Reading a nanobody interface on phosphoglycerate mutase

The target is a bacterial 2,3-diphosphoglycerate-dependent phosphoglycerate mutase, a glycolytic enzyme that interconverts 3-phosphoglycerate and 2-phosphoglycerate. The site considered here poses a mixed chemical problem. It offers greasy surface at W111, L162, P163, I186 and P187, positive charge at R122 and K133, negative charge at E164 and E184, and loops whose backbone is open to hydrogen bonding. A binder has to cover the greasy parts, answer the charges with the right sign, and satisfy the polar groups that it buries.

Target sequence: MSKLFIMRHAESEANQKNLLAGHQDFPLSAKGIADAESLAQLFLQNHAPPIAYCSPLVRALQTARPFVIPRPVPLIIDRRLIEQDIGIFAGKSYEDVEGDPLYEKDRTKRWDWLPPQGESYRMIAVRLTSFFKSLPADGPDCLVITHAVTMRVMSGLLNNTLPEYPSSIPKNGEIWEVDFHGLENIPSIKSLQFDSFAYMNSRA

The binder is a nanobody, a single antibody domain that reaches its target mainly through three loops, CDR1, CDR2 and CDR3. Its residues are numbered simply in order along the chain, not by an antibody scheme.

Starting nanobody: QVQLVESGGGLVQPGGRLRLSCAASGFTSRINRMQWYRQSPGTERELVAAILLAVDDTDYGDSVKGRFTISRDNAKTTVYLEMNSLKPEDTATYYCSARTRRGRYWGRGTQVTVSS

Predicted complex (target, then binder):
């Protein structure tokens, strides 16, 4: 059994502005940088995965830095972990896309929906299947830093519920602990909780 | 009631071909993965082929790679095992299996005999 710690990047500038980022390379916000540092400090008190995999997008790389640099451990950049390519909708606000007839608002139809110039959830599931198959079932514990839609599809893949719309929605910085035994087995998945002392949760 | 019904087994000469079918019926939960296993007398049941239905991702046992192909119909209620270049070592009872979120289900098996 390997423990996978699958993490959504911390708050990006796109998140802060309610923009759909996709493959546009928005960096972390100032709050996102601070949150990533606090989360790494808390995470590393109890967990020490000897290797990390990361999306190539800058917001994921910036999130990864405080988790890998202090110890140091290998950080492997893997394009299969990239966010959904939302094509022509990248950089637009939710308000801008709400009235666009090409934008699929019905989440239950997203499996095969192809944003113009983008990718569908099915395409994401294919590249994630390749990623998980590349991990040995009894390999080392891993940290995996990725994105919201990618993690949503991961949950459907790991729970063997695809093509049903995956209901799990990770928050920025959320880390899932997965007891991984290969894709043949349904793992336990839990969201890691940190002490309410966490500075990032002190604002109302 | 849940059923998995295998068909297509039989006697075939070495080097020959067979196509097995497994029809699924009565499932109230989505079938997420279908598999073929085989078992010879005195041996453990071994994985032959598997397909993850959402993305059509396939896997094969080492002894059958390149000779066997798993596929499914568009309705995802029937899977096939195309067996080529059959060898006497492929002689076994072949079982269909389906996984849902509620568990694993087995068919009753179909006999394949490869003999001169």
């Amino acid at each position: 059994m390997s423990k996978l710690f699958i993490m959504r990047h911390a708050e990006s500038e796109a998140n802060q502005k309610n923009l759909l980022a996709g493959h546009q390379d928005f960096p972390l916000s100032a709050k996102g940088i601070a949150d990533a540092e606090s989360l790494a400090q808390l995470f590393l008190q109890n967990h020490a995965p000897p290797i990390a995999y990361c999306s190539p997008l800058v917001r994921a790389l910036q999130t990864a830095r405080p988790f890998v640099i202090p110890r140091p451990v290998p950080l492997i950049i893997d394009r299969r972990l990239i966010e959904q390519d939302i094509g022509i909708f990248a950089g637009k606000s939710y308000e801008d896309v709400e009235g666009d007839p090409l934008y699929e608002k019905d989440r239950t139809k997203r499996w095969d929906w192809l944003p113009p110039q983008g990718e569908s959830y099915r395409m994401i599931a294919v590249r994630l299947t390749s990623f998980f198959k590349s991990l040995p079932a009894d390999g080392p514990d891993c940290l995996v830093i990725t994105h919201a839609v990618t993690m949503r599809v991961m949950s459907g893949l790991l729970n063997n519920t695809l093509p049903e719309y995956p209901s799990s929605i990770p928050k920025n910085g959320e880390i899932w602990e997965v007891d991984f035994h290969g894709l043949e087995n349904i793992p336990s998945i839990k969201s890691l909780q940190f002490d309410s002392f966490a500075y990032m949760n002190s604002r109302a | 009631q849940v059923q998995l019904v295998e068909s297509g087994g039989g006697l075939v000469q070495p080097g020959g071909r067979l196509r097995l079918s497994c029809a699924a019926s009565g499932f109230t939960s989505r079938i997420n993965r279908m598999q073929w296993y085989r078992q010879s007398p005195g041996t453990e049941r071994e994985l032959v082929a598997a397909i993850l239905l959402a993305v059509d991702d396939t896997d094969y046992g080492d002894s059958v790679k390149g000779r066997f192909t798993i596929s499914r119909d568009n309705a995802k209620t029937t899977v096939y095992l195309e067996m080529n270049s059959l060898k006497p070592e492929d002689t076994a009872t072949y079982y269909c299996s389906a996984r849902t979120r509620r568990g694993r289900y087995w068919g009753r098996g179909t006999q394949v005999t490869v003999s001169s």

Every structure and every outcome below is computed by a prediction model, not measured, and whether any of these designs really binds is unknown.

In the starting model, CDR1 places R30 against P163 and E164, and N32, R33 and Q35 near N160, L183 and E184. CDR2 places A54 and V55 by W111 and the helix carrying A125 and V126, with D57 and D59 near K133. CDR3 brings R99 to E184 and R101 to E164. Each variant below changes two residues of the working design, meaning the best one so far.

The first variant combines R30K in CDR1 with L52Y in CDR2. It is a poorer predicted binder, so the working design stays as it is. R30 packs on the target's P163 and forms a salt bridge with E164, while L52 only grazes T129, L157 and N160. The model settles on no reliable placement for the variant, so its new contacts can't be read. Lysine keeps the positive charge, so loss of charge can't be the explanation, and the pair doesn't show which change matters more.

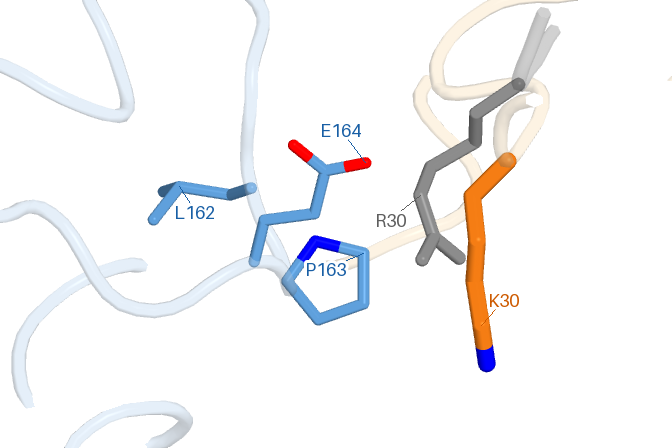
Close-up of R30K, with the old side chain gray, the new one orange and the target's L162, P163 and E164 blue. Throughout, dashed lines are the polar contacts of just the one model drawn; the text counts only contacts that most of the models share.

The next variant pairs R30F with D57L, in CDR1 and CDR2. The modelled interface deteriorates badly, and neither change is kept. In the working design R30 pairs with E164, and D57 packs on T129 and K133 and forms a salt bridge with K133. Phenylalanine and leucine are both uncharged, so a likely reason is that two charge pairings are given up at once. Again the model finds no trustworthy pose.

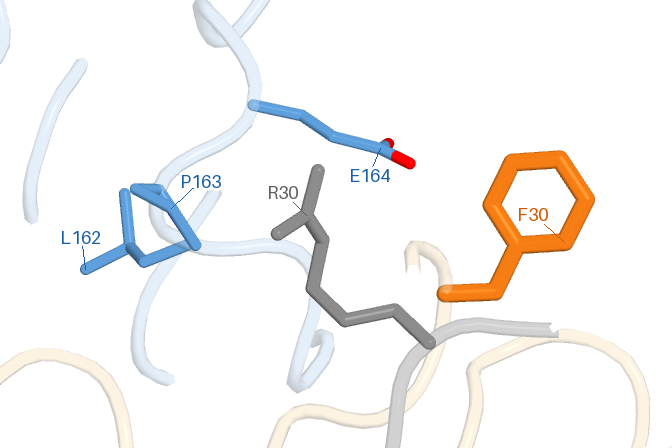
Close-up of R30F, with the target's L162, P163 and E164.

Two CDR2 changes follow, L52Q and V55F. This variant is less likely to bind, by the model, and the working design is unchanged. V55 packs on W111, A125 and V126, a largely hydrophobic patch. Phenylalanine is hydrophobic too, so its greater bulk may be the difficulty, but L52Q also swaps a greasy side chain for a polar one, and no dependable pose is available to separate the two.

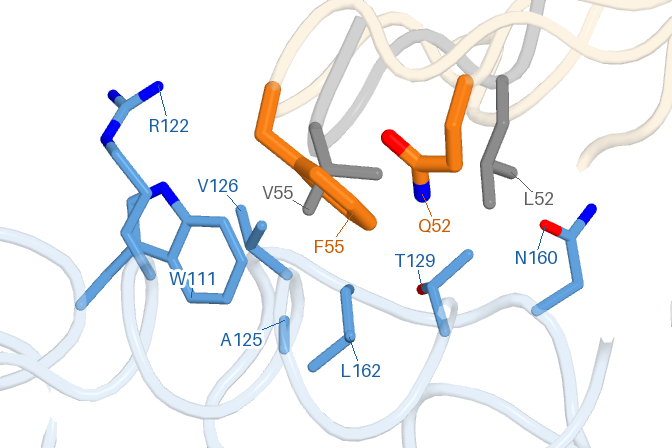
Close-up of V55F and L52Q, with the target's W111, R122, A125, V126, T129, N160 and L162.

L52T and T58N, also in CDR2, come next. The pair is predicted to destabilize the complex strongly, and it is set aside. This is a surprise from the contacts alone, since L52 touches its neighbours only lightly and T58 does little more than brush K133. With no settled pose for the variant, the contacts don't explain the size of the loss.

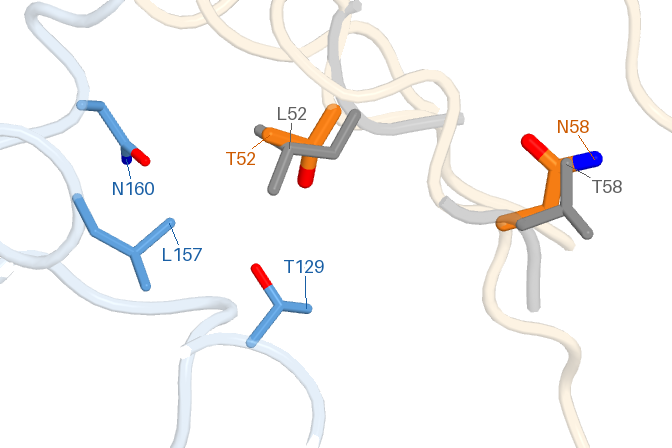
Close-up of L52T and T58N, with the target's T129, L157 and N160.

The next variant joins S29F in CDR1 to V55I in CDR2. It is predicted to bind about as well as the working design, which therefore stays in place. Residue 29 has no steady contact with the target as serine or as phenylalanine. I55 keeps the packing of V55 on W111, A125 and V126 and adds T129, as a slightly larger greasy side chain might. Elsewhere L47 now packs on E184, but R30 loses its salt bridge with E164, N32 its hydrogen bond to the backbone of N160, and D57 its packing on K133. Gains and losses may roughly cancel.

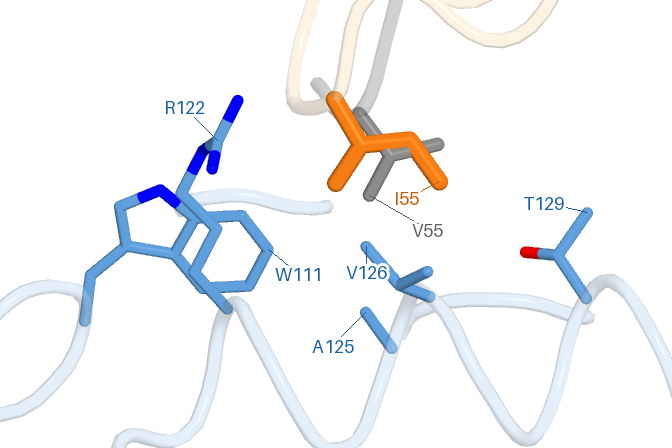
Close-up of V55I, with the target's W111, R122, A125, V126 and T129.

L52Y returns, now alongside D59N, both in CDR2. The model sees no real difference from the working design, and nothing is carried forward. Y52 hydrogen-bonds to the backbone of L157 and packs on L157 and N160, far more than L52 manages. N59, being neutral, gives up the salt bridge that D59 makes with K133, though it also removes a negative charge from near E184. Q35 loses its hydrogen bond to E184, and V55 its packing on W111 and V126. Tyrosine at 52 is thus tolerated in this pairing, which hints, without proving, that R30K contributed to the earlier loss.

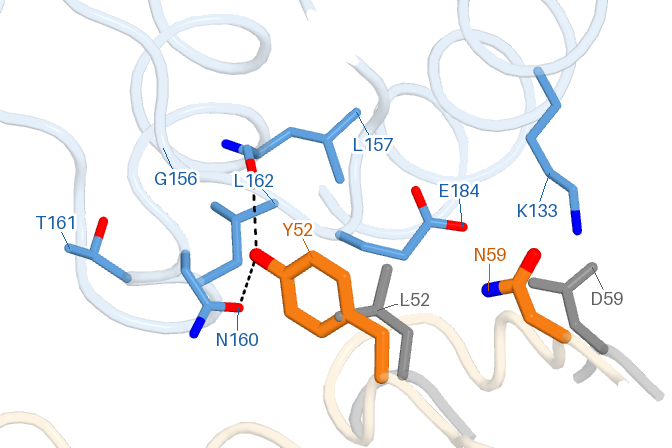
Close-up of L52Y and D59N, with the target's K133, G156, L157, N160, T161, L162 and E184.

L52G and D57Y make up another CDR2 variant. It is a far poorer predicted binder, and the working design stands. D57 holds K133 through a salt bridge, and tyrosine, though able to hydrogen-bond, is normally uncharged, so the lost charge pairing is a plausible cause. Glycine also strips the side chain from position 52. No reliable pose shows how the blame divides.

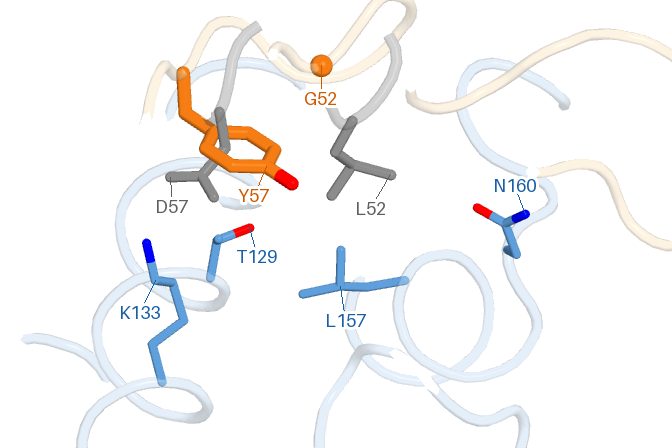
Close-up of D57Y and L52G, with the target's T129, K133, L157 and N160.

The following variant makes two neighbouring CDR1 changes, N32S and R33T. The modelled interface deteriorates greatly, and both are dropped. N32 packs on N160 and hydrogen-bonds to its backbone, while R33 hydrogen-bonds to the backbone of L183 and packs on E184. Both replacements are smaller, so reduced reach may be the reason, especially for the long arginine. The model offers no firm pose to check this.

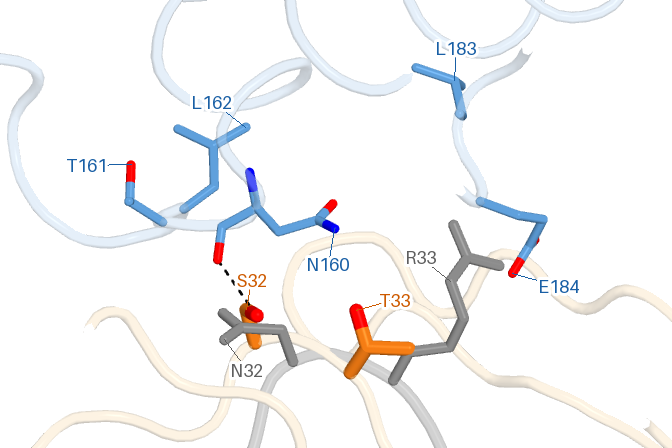
Close-up of N32S and R33T, with the target's N160, T161, L162, L183 and E184.

R30V in CDR1 is now joined to A54D in CDR2. The complex is predicted to be much less stable, so the working design remains. A54 packs on W111 and L162, and its backbone hydrogen-bonds to R122. Aspartate puts a charge against greasy surface, which is probably unfavourable even with R122 close by, while valine removes the charge that R30 offers E164. The two effects can't be told apart, and the variant's own pose is unreliable.

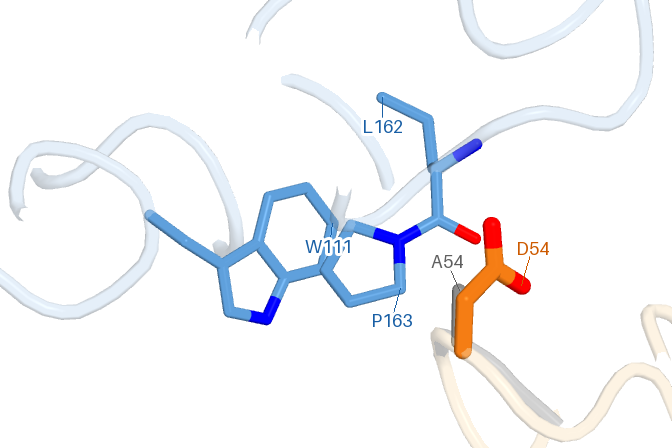
Close-up of A54D, laid onto the earlier design's pose, with the target's W111, L162 and P163.

V55I appears again, this time with G103T in CDR3. This variant is a better predicted binder and becomes the working design. I55 once more packs on W111, A125, V126 and T129, while residue 103 has no steady target contact before or after. R33 gains a hydrogen bond to N160 and packs on it, and R101 packs on T161. Against that, D57 no longer packs on K133, and D59 loses its salt bridge there. The extra greasy contact of isoleucine may help, but the same change made little difference beside S29F, so it can't take the credit alone.

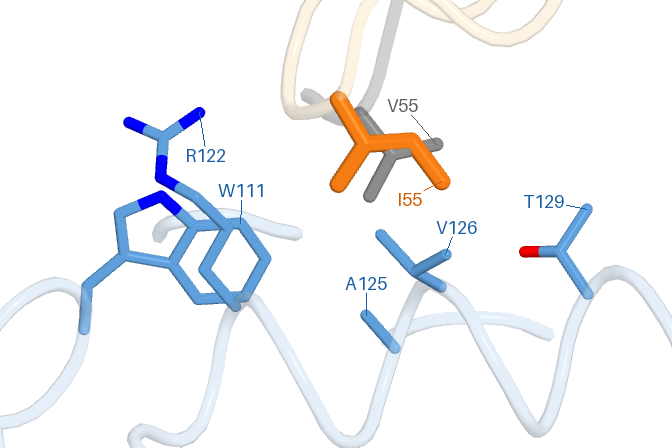
Close-up of V55I, with the target's W111, R122, A125, V126 and T129.

Starting from that design, the next variant carries R30N and R33Y, both in CDR1. It is much less likely to bind, by the model, and the working design is kept. R30 here packs on P163. R33 is a hub: it hydrogen-bonds to N160 and to the backbone of L183, packs on N160, and forms a salt bridge with E184. Tyrosine is large and can hydrogen-bond but lacks the positive charge, which probably matters beside E184. The variant has no dependable pose.

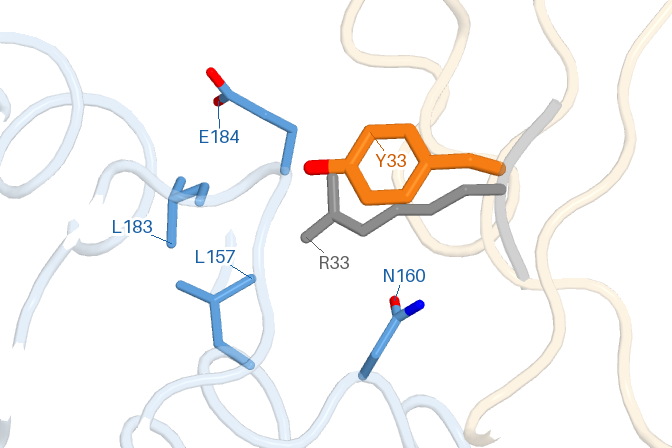
Close-up of R33Y, with the target's L157, N160, L183 and E184.

A54I in CDR2 and R99L in CDR3 are tried together. The predicted improvement is large, and this becomes the working design. A54 packs on W111 and L162; I54 packs on W111 and P163, though the backbone hydrogen bond to R122 is lost. R99 hydrogen-bonds to the backbone of E184, whereas L99 packs on N160 and I186. R104 now hydrogen-bonds to that same backbone, R33 to the backbone of L157, and A50 packs on E184, while R33 and I55 lose packing on N160 and T129. A likely reason is that both new side chains suit greasy neighbours, but the pair doesn't say how much each contributes.

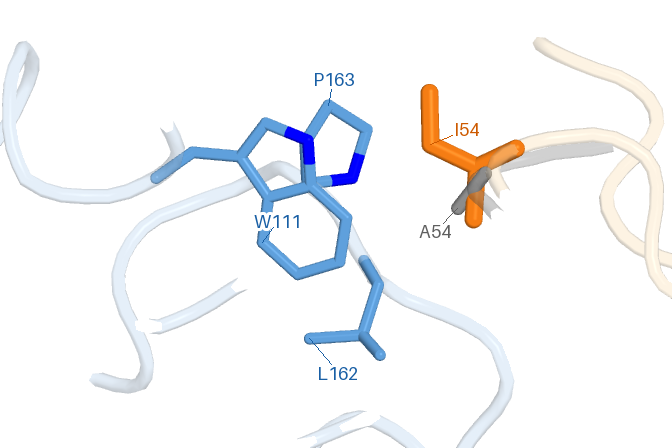
Close-up of A54I, with the target's W111, L162 and P163.

Next come N32D in CDR1 and T103P in CDR3. The pair is predicted to destabilize the complex severely, and it goes no further. N32 packs on N160 and hydrogen-bonds to its backbone, and T103 lightly touches I186. Aspartate is close to asparagine in size but brings a negative charge, which may be unwelcome here; proline also restricts the loop's backbone. Without a settled pose, neither can be singled out.

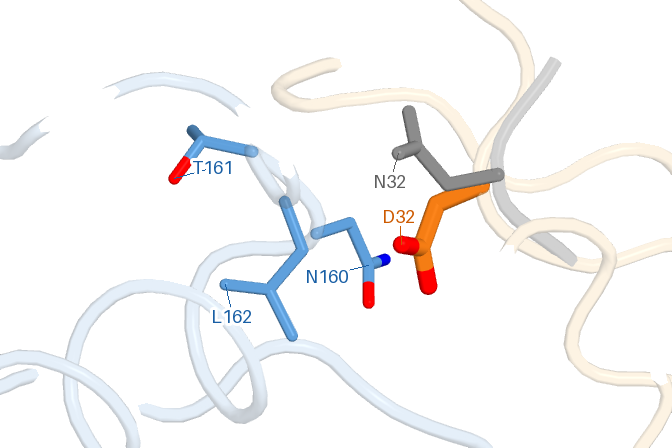
Close-up of N32D, with the target's N160, T161 and L162.

Q35E in CDR1 and D57E in CDR2 are the next changes. This is a far poorer predicted binder, and the working design is unchanged. Q35 hydrogen-bonds to E184, so a glutamate there sets negative charge against negative charge, a likely source of trouble. D57 packs on T129 and pairs with K133; E57 keeps the charge on a longer side chain, and whether that hurts by itself is not shown. The model gives no firm pose.

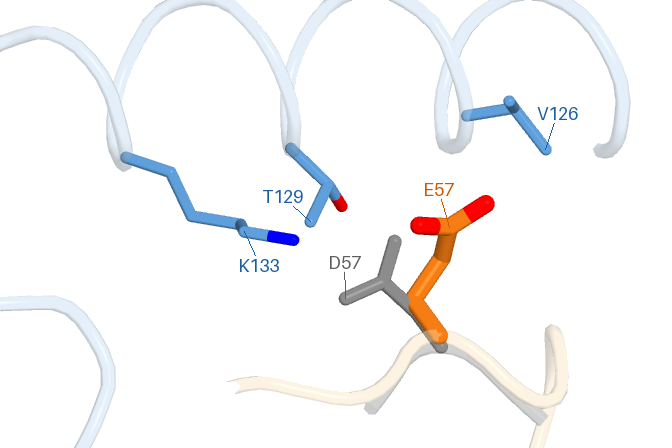
Close-up of D57E, with the target's V126, T129 and K133.

Another variant combines N32A in CDR1 with D59T in CDR2. The modelled interface improves, and both changes are carried forward. A32 still packs on N160 but gives up the hydrogen bond of N32 to that residue's backbone. D59 in the working design only packs on K133, and T59 hydrogen-bonds to it instead. R101 loses its packing on T161. The new hydrogen bond at 59 may outweigh the one lost at 32, though the pair leaves this open.

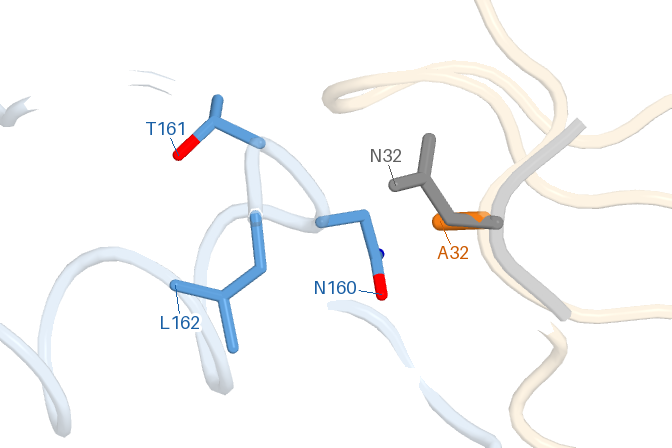
Close-up of N32A, with the target's N160, T161 and L162.

That last variant is the best design overall, and by the model a far better binder than the starting nanobody. It differs from the start by N32A, A54I, V55I, D59T, R99L and G103T.

Final nanobody: QVQLVESGGGLVQPGGRLRLSCAASGFTSRIARMQWYRQSPGTERELVAAILLIIDDTTYGDSVKGRFTISRDNAKTTVYLEMNSLKPEDTATYYCSALTRRTRYWGRGTQVTVSS

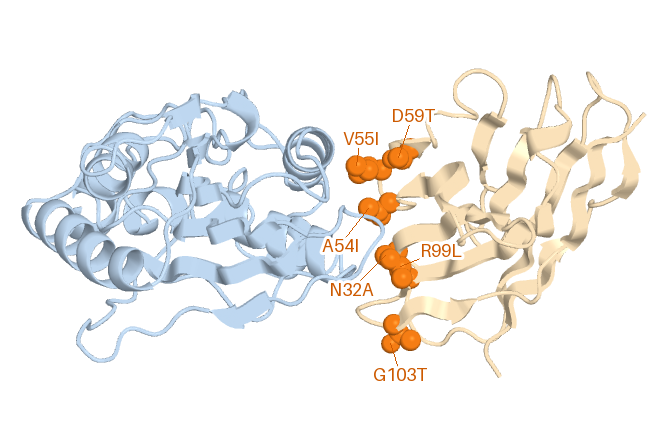
The whole final complex, with the target pale blue, the binder pale orange, and the side chains that differ from the start shown as orange spheres.

What, then, does this target want from a binder? The predictions favor greasy, branched side chains in the middle of CDR2: I54 on W111 and P163, and I55 on W111 and V126. Aspartate at 54 and phenylalanine at 55 both appear in losing pairs, so charge and excess bulk are best avoided there. L99 plays a similar part in CDR3, packing on N160 and I186.

Around this greasy core, the predictions favor matched charge. R33 should stay arginine, since it pairs with E184 and hydrogen-bonds to N160 and to the backbone of L157 and L183; threonine and tyrosine both came with large losses. R101 pairs with E164. D57 pairs with K133, and leucine, tyrosine and glutamate there all came with large losses. R30 packs on P163, and every replacement tried, even lysine, came in a poorer variant. All of these losses occurred in pairs, so they are warnings, not proofs.

Polar groups need matching too. Q35 hydrogen-bonds to E184 and is better left neutral, and T59 hydrogen-bonds to K133. At position 32, small alanine is accepted against N160, while aspartate is best avoided. Position 52 is safest as leucine, with tyrosine tolerated in one pairing and glutamine, threonine and glycine all found in losing ones. In short, the predictions favor greasy side chains on W111, P163 and I186, positive charge toward E164 and E184, negative charge toward K133, and no acid placed against E184 or the greasy patch.